# Changing an antibody against a sulfur carrier protein

The binder covers a surface where helices, strands and a glycine-rich loop meet, with exposed charges bordering a small hydrophobic patch. That surface belongs to the molybdopterin synthase sulfur carrier subunit of a Thermoprotei archaeon, and the binder is an antibody Fv.

Target sequence: MILKLVFVGGLRRVFGGGIEIKLGKKMKLRDLIEVLVKKNHRLAEVLDTNGPKPGYLLFINDVDYQVLSGMDTEIDDDDVLTLVPVNHGG

Starting design: VH: EVKLEESGGGLVQPGGSMKLSCVASGFTEPILSSNWVRQSPEKGLEWVAEIKTNPFDQGTHYAESVKGRFTISRDDSKSSVYLQMNNLRPEDTGIYYCTRIDDSGEDYWGQGTLVTVSA VL: DIVLTQSPASLAVSLGQRATISCRASESVSDDGLTFLNWFQQKPGQPPKLLIYSASKLDSGVPARFSGSGSGTDFSLNIHPMEEDDIAMYFCQQFVKYPITFGGGTKLEIK

This is the structural model for those sequences.
């Protein structure tokens, strides 16, 4: 299985509809963000060491990451992450 | 080294047809989208068509001036993108560049192929 | 269609001085917290090359003497200090909505 990061709205025009990454092991969300930004440096515009930047929401398997374990949430190859602009369209 | 090579350009009469090819080599990352962009002295840089190939976001888009006449397509087994151009007009004359954006956000342009539409 | 108007159309700058190129969009090129404005450099006989993305972010390998600024509809490309290698055409591009459009270009030369 492959980790999926899905983008919504205007993010799709920069990043496409999504990114697939094979992790090979479980890792914490904070460590995954570093992997993602190294893979595509433009992701630094929407993510940083503290999570999604202001104006964006991050869901893990349709649940807000903050409801889970926040930046300590464990991510594995079967997970689906979704990055959503808070004020999409206006 | 990633490289895009366009081919298929040349001289064609108005009303004629032509098919451009773009072959990628040195591939290391999946492709988000491929585009054709043309350049002429009169109009400068002009976007022509896009094909999105990301598994989460696919589709084609065309400039209004070429809609119904041009078709962008792909053949992943040959690492190629094509532009079928029908009912060509003198204003379609220009250098046609193949461009790509990959999954890491890198932007690539080929060297271009010249299309001349003249009686 | 979003029209991008570049000024000046031609610019001659002495070595070591500052070159400033303007790009004005007919409507906002920002959406969902991102700015969909690129700058391209095209040297004679070559295809365009991405220089700056998101209005102000340098593409990999681009020298720090290049910088971009602006938001909404008004954008600038700045080159300081000007070098001979910077002789080129410069184009802005928006991709916030279809059709993707380019500015008319600015020819930059040594004075």
């Amino acid at each position: 299985m492959i980790l999926k990061l899905v983008f919504v709205g205007g993010l799709r025009r920069v990043f496409g509809g999504g990114i697939e990454i094979k992790l090979g092991k479980k890792m914490k969300l904070r460590d995954l963000i570093e992997v993602l930004v190294k893979k595509n440096h433009r992701l630094a515009e929407v993510l940083d060491t503290n999570g999604p930047k202001p104006g964006y929401l991050l869901f893990i398997n349709d649940v807000d990451y903050q409801v889970l374990s926040g930046m300590d949430t464990e991510i594995d190859d079967d997970d689906v992450l979704t990055l959503v602009p808070v004020n999409h369209g206006g | 080294e990633v490289k895009l090579e366009e081919s298929g350009g040349g001289l064609v009469q108005p009303g004629g047809s032509m098919k451009l090819s773009c072959v990628a080599s040195g591939f290391t990352e999946p492709i988000l989208s491929s585009n054709w962009v043309r350049q002429s002295p009169e109009k400068g840089l002009e976007w022509v068509a896009e094909i999105k190939t990301n598994p989460f976001d696919q589709g084609t888009h065309y400039a209004e001036s070429v809609k119904g006449r041009f078709t962008i397509s792909r053949d992943d087994s040959k690492s190629s993108v094509y532009l079928q151009m029908n009912n060509l007009r003198p204003e379609d004359t220009g250098i046609y560049y193949c461009t790509r954006i990959d999954d890491s956000g890198e932007d690539y342009w080929g060297q271009g192929t010249l299309v001349t539409v003249s009686a | 269609d979003i029209v991008l108007t570049q000024s000046p159309a031609s610019l001659a700058v002495s070595l070591g001085q500052r070159a400033t190129i303007s790009c004005r969009a007919s409507e906002s090129v920002s959406d969902d917290g991102l700015t969909f404005l690129n700058w391209f450099q095209q040297k004679p006989g070559q295809p365009p090359k991405l220089l700056i993305y998101s209005a102000s972010k340098l593409d990999s390998g681009v020298p720090a003497r290049f910088s971009g600024s602006g938001s909404g509809t008004d954008f600038s490309l700045n080159i300081h200090p000007m070098e001979e290698d910077d002789i080129a055409m410069y184009f802005c591009q928006q991709f916030v909505k279809y059709p993707i459009t380019f500015g008319g270009g600015t020819k930059l030369e040594i004075k």

Every structure and binding change here is a computer prediction, not a laboratory observation. Numbering runs sequentially along each chain. Binder residues are marked heavy or light, and unmarked residues belong to the target. Each mutant is built on the best design so far and compared with it.

## 1. Heavy D57E

How does predicted affinity respond to heavy D57E?

It holds about steady. Heavy D57, in CDR-H2, lies against the target's R12 and forms a salt bridge with it. The longer glutamate keeps the charge but only grazes R12, G16 and G17. Heavy N54 loses its hydrogen bond to the G18 backbone, while heavy F56 gains contact with I19, so losses and gains may roughly cancel. The starting design stays.

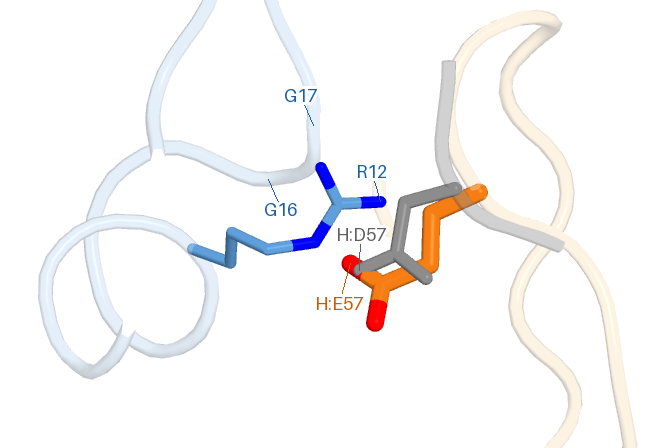
Heavy D57E near R12, G16 and G17, with the old side chain in gray, the new one in orange and target residues in blue. These views use one predicted model apiece and draw its polar contacts as dashes; some don't hold up in repeat predictions, and the text doesn't count them.

## 2. Heavy D57W and light F95D

Are heavy D57W and light F95D bad news for binding?

Yes, very bad news in the prediction, and both are dropped. The mutant cannot be placed reliably on the target, so its new contacts are unknown. Tryptophan removes the charge that pairs with R12. Aspartate removes the CDR-L3 ring that rests against R13 and V14, and it is a poor partner for valine. Either could be responsible.

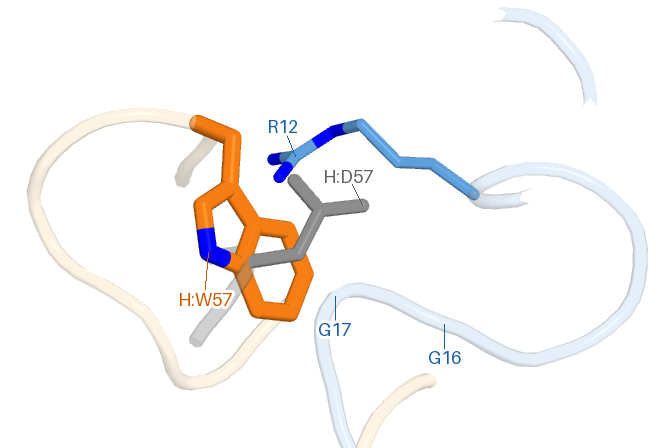
Heavy D57W beside R12, G16 and G17, with the mutant laid onto the earlier design's pose.

## 3. Heavy F56L, heavy D103H and light F95L

Does the mutant with heavy F56L, heavy D103H and light F95L match, exceed or trail the best design so far?

It trails far behind in predicted binding, with no dependable bound structure, and is discarded. Heavy F56 normally spreads across K4, V6, G17, G18 and E20, where the glycines let a flat ring approach the backbone. Leucine may cover this surface poorly, and the same goes for the R13 and V14 surface under light F95. Histidine also gives up the negative charge that heavy D103, in CDR-H3, offers K39.

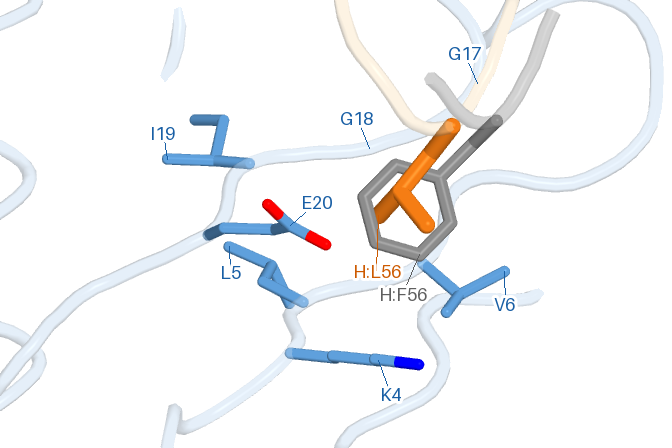
Heavy F56L with target residues K4, L5, V6, G17, G18, I19 and E20.

## 4. Light G33I, L34F and S54D

So if I introduce light G33I, L34F and S54D, does binding go down?

Yes, it is predicted to drop sharply, and none is kept. The mutant's position is uncertain, but the old contacts suggest reasons. In CDR-L1, light G33 skims the target's Y56, and light L34 nestles against L11, V14 and E45, so larger residues may crowd the site. In CDR-L2, light S54 hydrogen bonds to E45, which would tend to repel an aspartate.

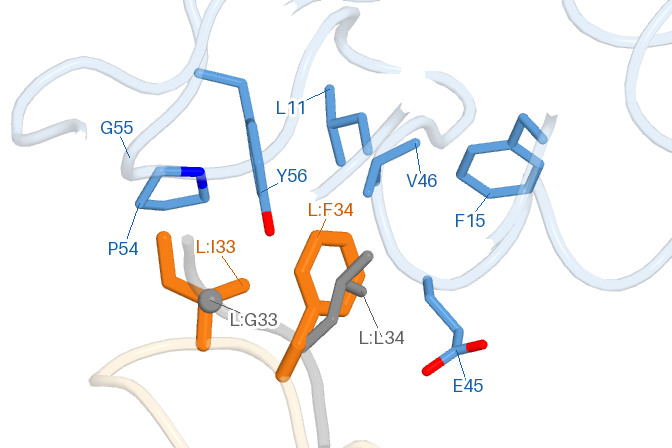
Light L34F and G33I near L11, F15, E45, V46 and Y56, with the mutant laid onto the earlier design's pose.

## 5. Light Y53F

Would light Y53F disrupt binding to the target?

No, predicted binding looks undisturbed. This framework tyrosine leans on H41 and R42 and hydrogen bonds to H41. Phenylalanine loses the bond but keeps both ring contacts, suggesting that the hydroxyl contributes little. With no clear gain, the tyrosine stays.

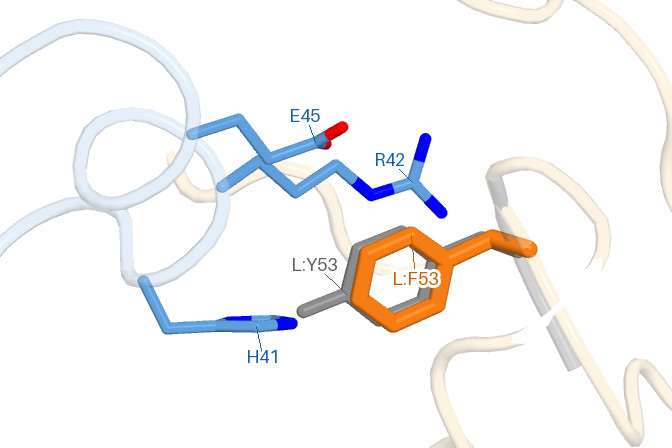
Light Y53F beside H41, R42 and E45.

## 6. Light L34P, Y53F and V96D

What happens to predicted affinity with light L34P, Y53F and V96D?

It falls steeply, no trustworthy complex emerges, and the set is rejected. Light Y53F is tolerated alone, so suspicion rests on the other changes. Proline shortens the side chain that reaches L11 and V14, and it constrains the loop. Light V96 only brushes R13, and although aspartate might seem a good match for arginine, nothing here shows such a pair forming.

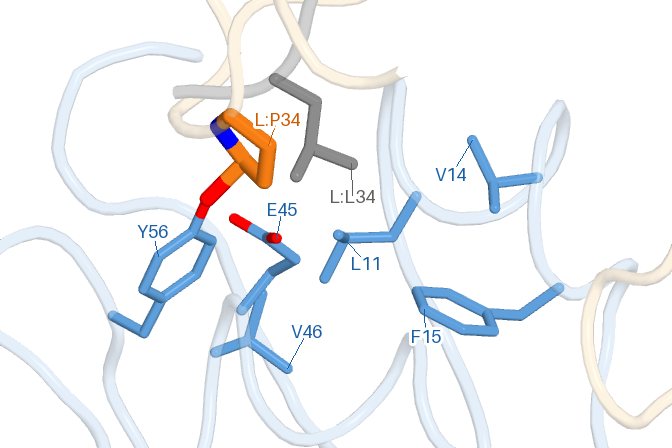
Light L34P with L11, V14, F15, E45, V46 and Y56.

## 7. Heavy S33F and P55K

May I ask whether heavy S33F and P55K are bad news for binding?

No, they are good news: predicted binding improves. Heavy S33, in CDR-H1, has no consistent target contact, whereas phenylalanine lies against R13, whose flat, charged end suits an aromatic ring. Heavy P55 scarcely reaches E20, but lysine runs alongside it and forms a salt bridge. Heavy E50 also gains a salt bridge with R13, while heavy F56 loses contact with V6. Either change or both may supply the gain, and the pair becomes part of the best design so far.

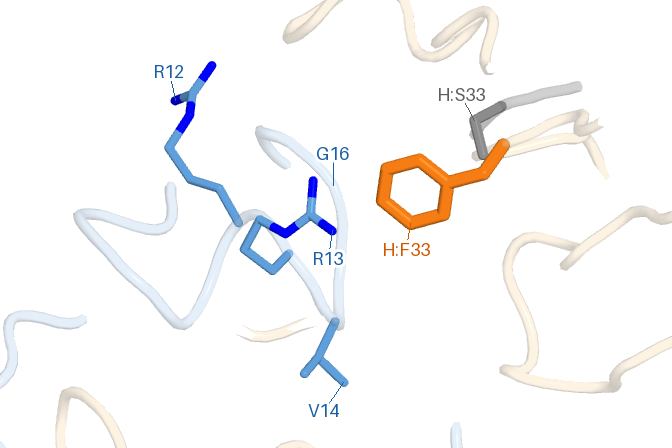
Heavy S33F near R12, R13, V14 and G16.

## 8. Heavy E29F and L32F

Do heavy E29F and L32F leave binding level with the best design so far, above it or below it?

Far below it, by prediction, with no credible docked arrangement. In CDR-H1, heavy E29 forms a salt bridge with K39 that phenylalanine cannot make. Heavy L32 already touches F15, and a ring may be too bulky there. Neither change is carried forward.

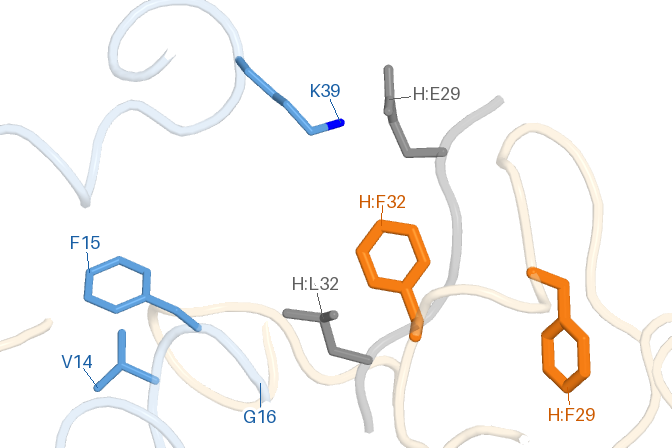
Heavy L32F and E29F near V14, F15, G16 and K39, with the mutant laid onto the earlier design's pose.

## 9. Heavy F56D and light D32Y

If I make heavy F56D and light D32Y, does binding go down?

Yes, the predicted loss is large, and both are abandoned. The mutant cannot be positioned with confidence. Aspartate replaces the broad heavy F56 ring and would put a negative charge near E20. Light D32 fits against G10, P85 and H88, hydrogen bonding to the G10 backbone, to H88 and, through its own backbone, to Y56. Tyrosine may be too large for that niche.

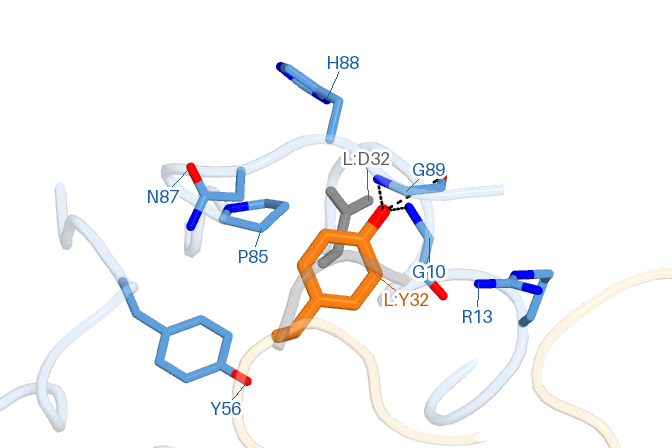
Light D32Y with G10, R13, Y56, P85, N87, H88 and G89.

## 10. Heavy S104F and G105N

Would heavy S104F and G105N disturb binding?

No, modelled binding stays about the same. Both original CDR-H3 residues make only glancing contact around N40. Phenylalanine now rests against K39, while asparagine hydrogen bonds to N40 and the V14 backbone and touches R42. The added contacts do not explain the flat result, and neither change is kept.

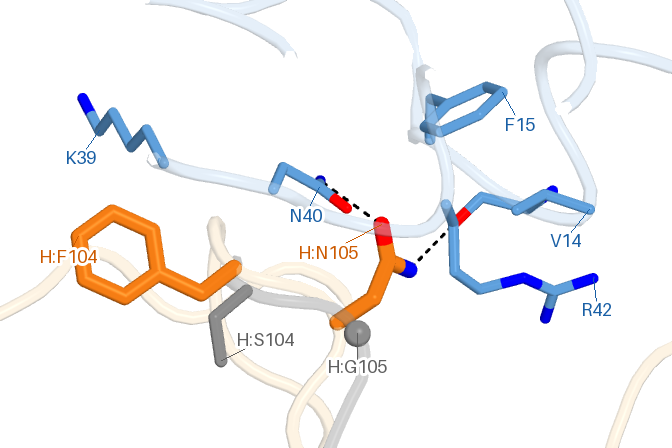
Heavy G105N and S104F near V14, F15, K39, N40 and R42.

## 11. Heavy D57E

How does heavy D57E affect predicted affinity now that heavy F33 and K55 are present?

Affinity is again predicted to hold steady. This time glutamate keeps the R12 salt bridge, though it loses the aspartate's close fit. Hydrogen bonds from heavy N54 to G17 and from the heavy F56 backbone to R12 disappear, and heavy K52 comes near the like-charged R13. The two acids seem roughly interchangeable, and aspartate stays.

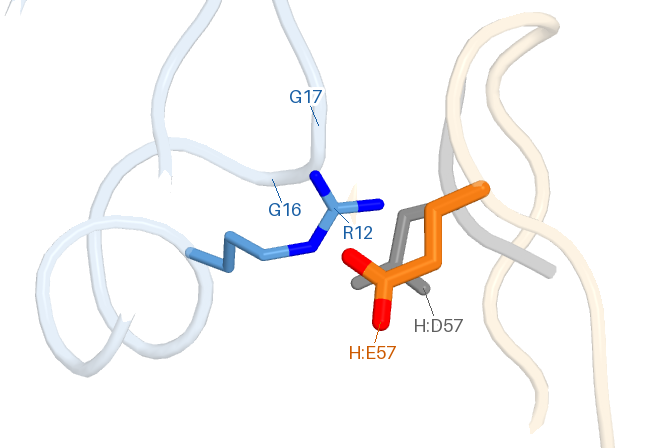
Heavy D57E beside R12, G16 and G17.

## 12. Heavy N54Y, light G33L and light F95Y

Is combining heavy N54Y, light G33L and light F95Y bad news for binding?

Yes, predicted binding is far weaker, no reliable placement is found, and all are dropped. Heavy N54 hydrogen bonds to the G17 and G18 backbone, a close approach that tyrosine may not manage. The light G33 backbone now bonds to Y56, and leucine could distort that turn. Light F95 bonds to R13 through its backbone and touches V14, where an extra hydroxyl may not fit. Their separate effects are unknown.

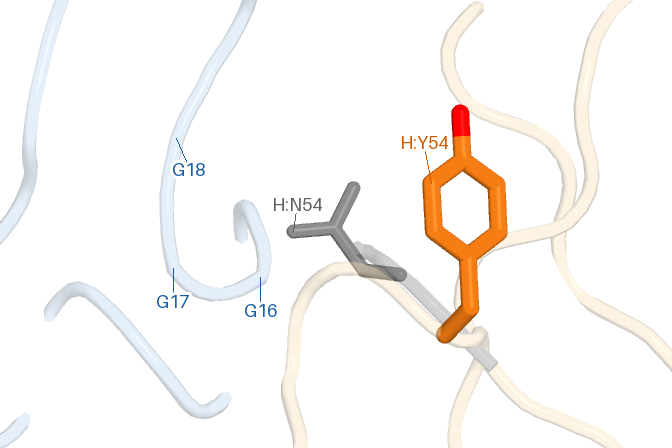
Heavy N54Y near G16, G17 and G18, with the mutant laid onto the earlier design's pose.

## 13. Heavy L32I, D57E and G105S

Does the mutant with heavy L32I, D57E and G105S retain, exceed or fall short of the binding of the best design so far?

It exceeds it in the prediction, and all three changes are carried forward. Isoleucine preserves the F15 contact, and glutamate both lies against R12 and keeps the salt bridge. Where glycine only grazes N40, serine hydrogen bonds to it and touches R42. Heavy S104 also gains a bond to the K39 backbone.

Hydrogen bonds are lost from heavy N54 to G17, heavy F56 to R12 and light G33 to Y56. Since heavy D57E alone is neutral, the gain plausibly involves the other changes, though neither is tested separately.

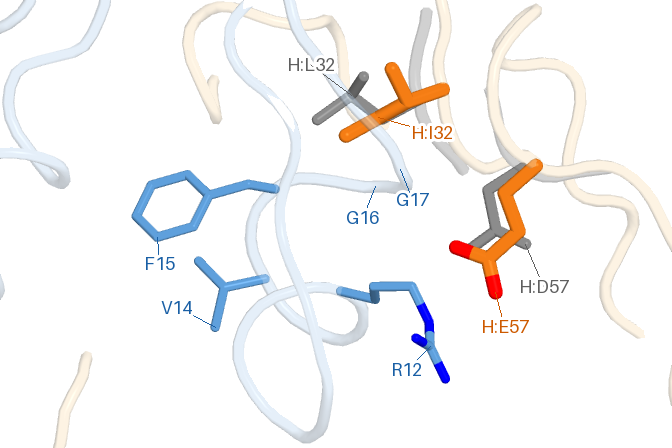
Heavy D57E and L32I with R12, V14, F15, G16 and G17.

## 14. Light Y98F

So does binding go down if I introduce light Y98F?

No, it is expected to hold steady. Both rings rest against R13 from CDR-L3, so the hydroxyl appears dispensable. Tyrosine is retained.

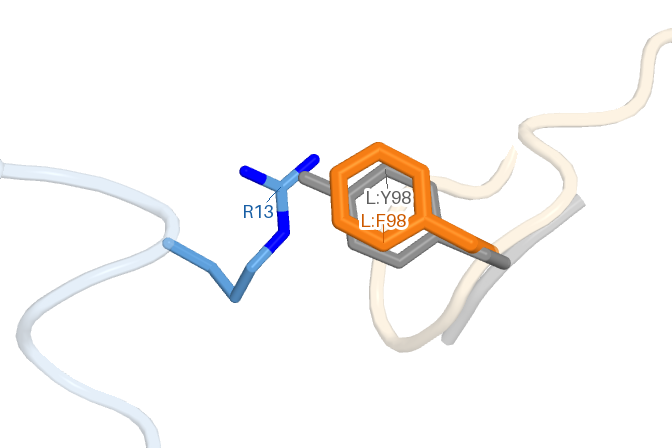
Light Y98F beside R13.

## 15. Light Y53H

Would light Y53H disrupt binding?

No, computed binding is essentially unchanged. Histidine gives up tyrosine's contacts with H41 but still touches R42 and now hydrogen bonds to it. Light D32 gains contact with H88, while light L34 loses contact with E45. This looks like an even trade, and tyrosine stays.

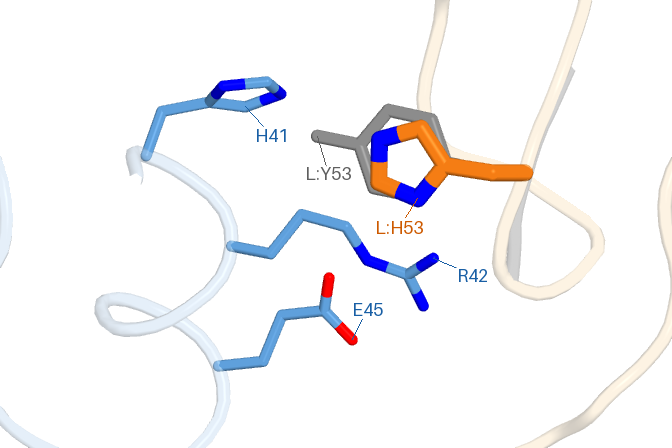
Light Y53H near H41, R42 and E45.

## 16. Heavy E29D

What does heavy E29D do to predicted affinity?

Predicted affinity rises, and the change is kept. The shorter acid maintains the K39 salt bridge, and heavy N54 regains its hydrogen bond to the G17 backbone. Aspartate may make the same charge pair with less flexibility to lose, or let the neighboring loops settle better, but the contacts do not establish why.

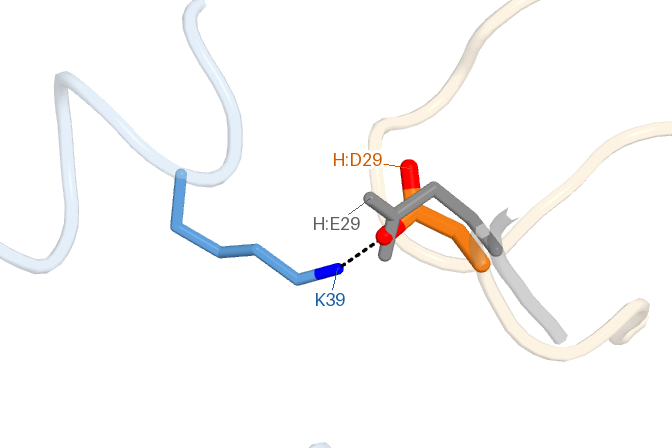
Heavy E29D beside K39.

## What does this target want from a binder?

The best design overall is mutant 16, predicted to bind far better than the start and modelled with a confident interface. It carries heavy E29D, L32I, S33F, P55K, D57E and G105S, with the light chain unchanged.

Final design: VH: EVKLEESGGGLVQPGGSMKLSCVASGFTDPIIFSNWVRQSPEKGLEWVAEIKTNKFEQGTHYAESVKGRFTISRDDSKSSVYLQMNNLRPEDTGIYYCTRIDDSSEDYWGQGTLVTVSA VL: DIVLTQSPASLAVSLGQRATISCRASESVSDDGLTFLNWFQQKPGQPPKLLIYSASKLDSGVPARFSGSGSGTDFSLNIHPMEEDDIAMYFCQQFVKYPITFGGGTKLEIK

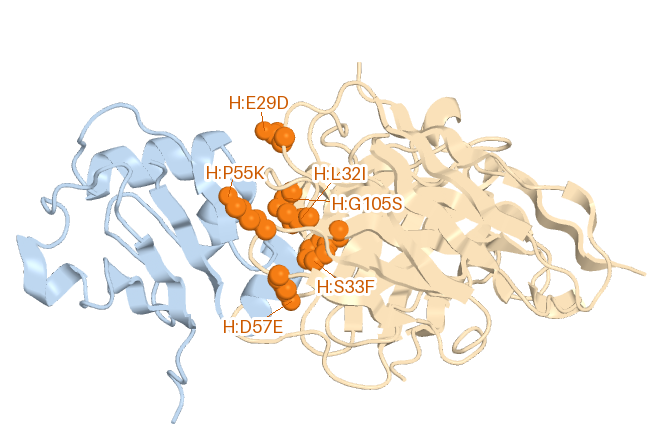
The whole final complex, with the target in pale blue, the binder in pale orange and side chains that differ from the start as orange spheres.

The predictions favor matched charges: acids at heavy 29 (preferably aspartate) and heavy 103 for K39, either acid at heavy 57 for R12, and lysine at heavy 55 for E20. They favor rings at heavy 33 and light 36 and 98 around R13, at light 95 against V14, and at heavy 56 across the strands. Aliphatic side chains suit heavy 32 against F15 and light 34 against L11 and V14.

Small polar residues supply hydrogen bonds, from heavy N54 to the glycine backbone, heavy S105 to N40, light D32 to G10 and light S54 to E45. Light 53 accepts any of the rings tried.

The predictions disfavor combinations that remove the acids facing R12 or K39, replace heavy F56 or light F95, put acids near E20 or E45, or add bulk at heavy 54 or light 32 to 34. Every large predicted loss involves several changes, so these cautions do not convict any single one.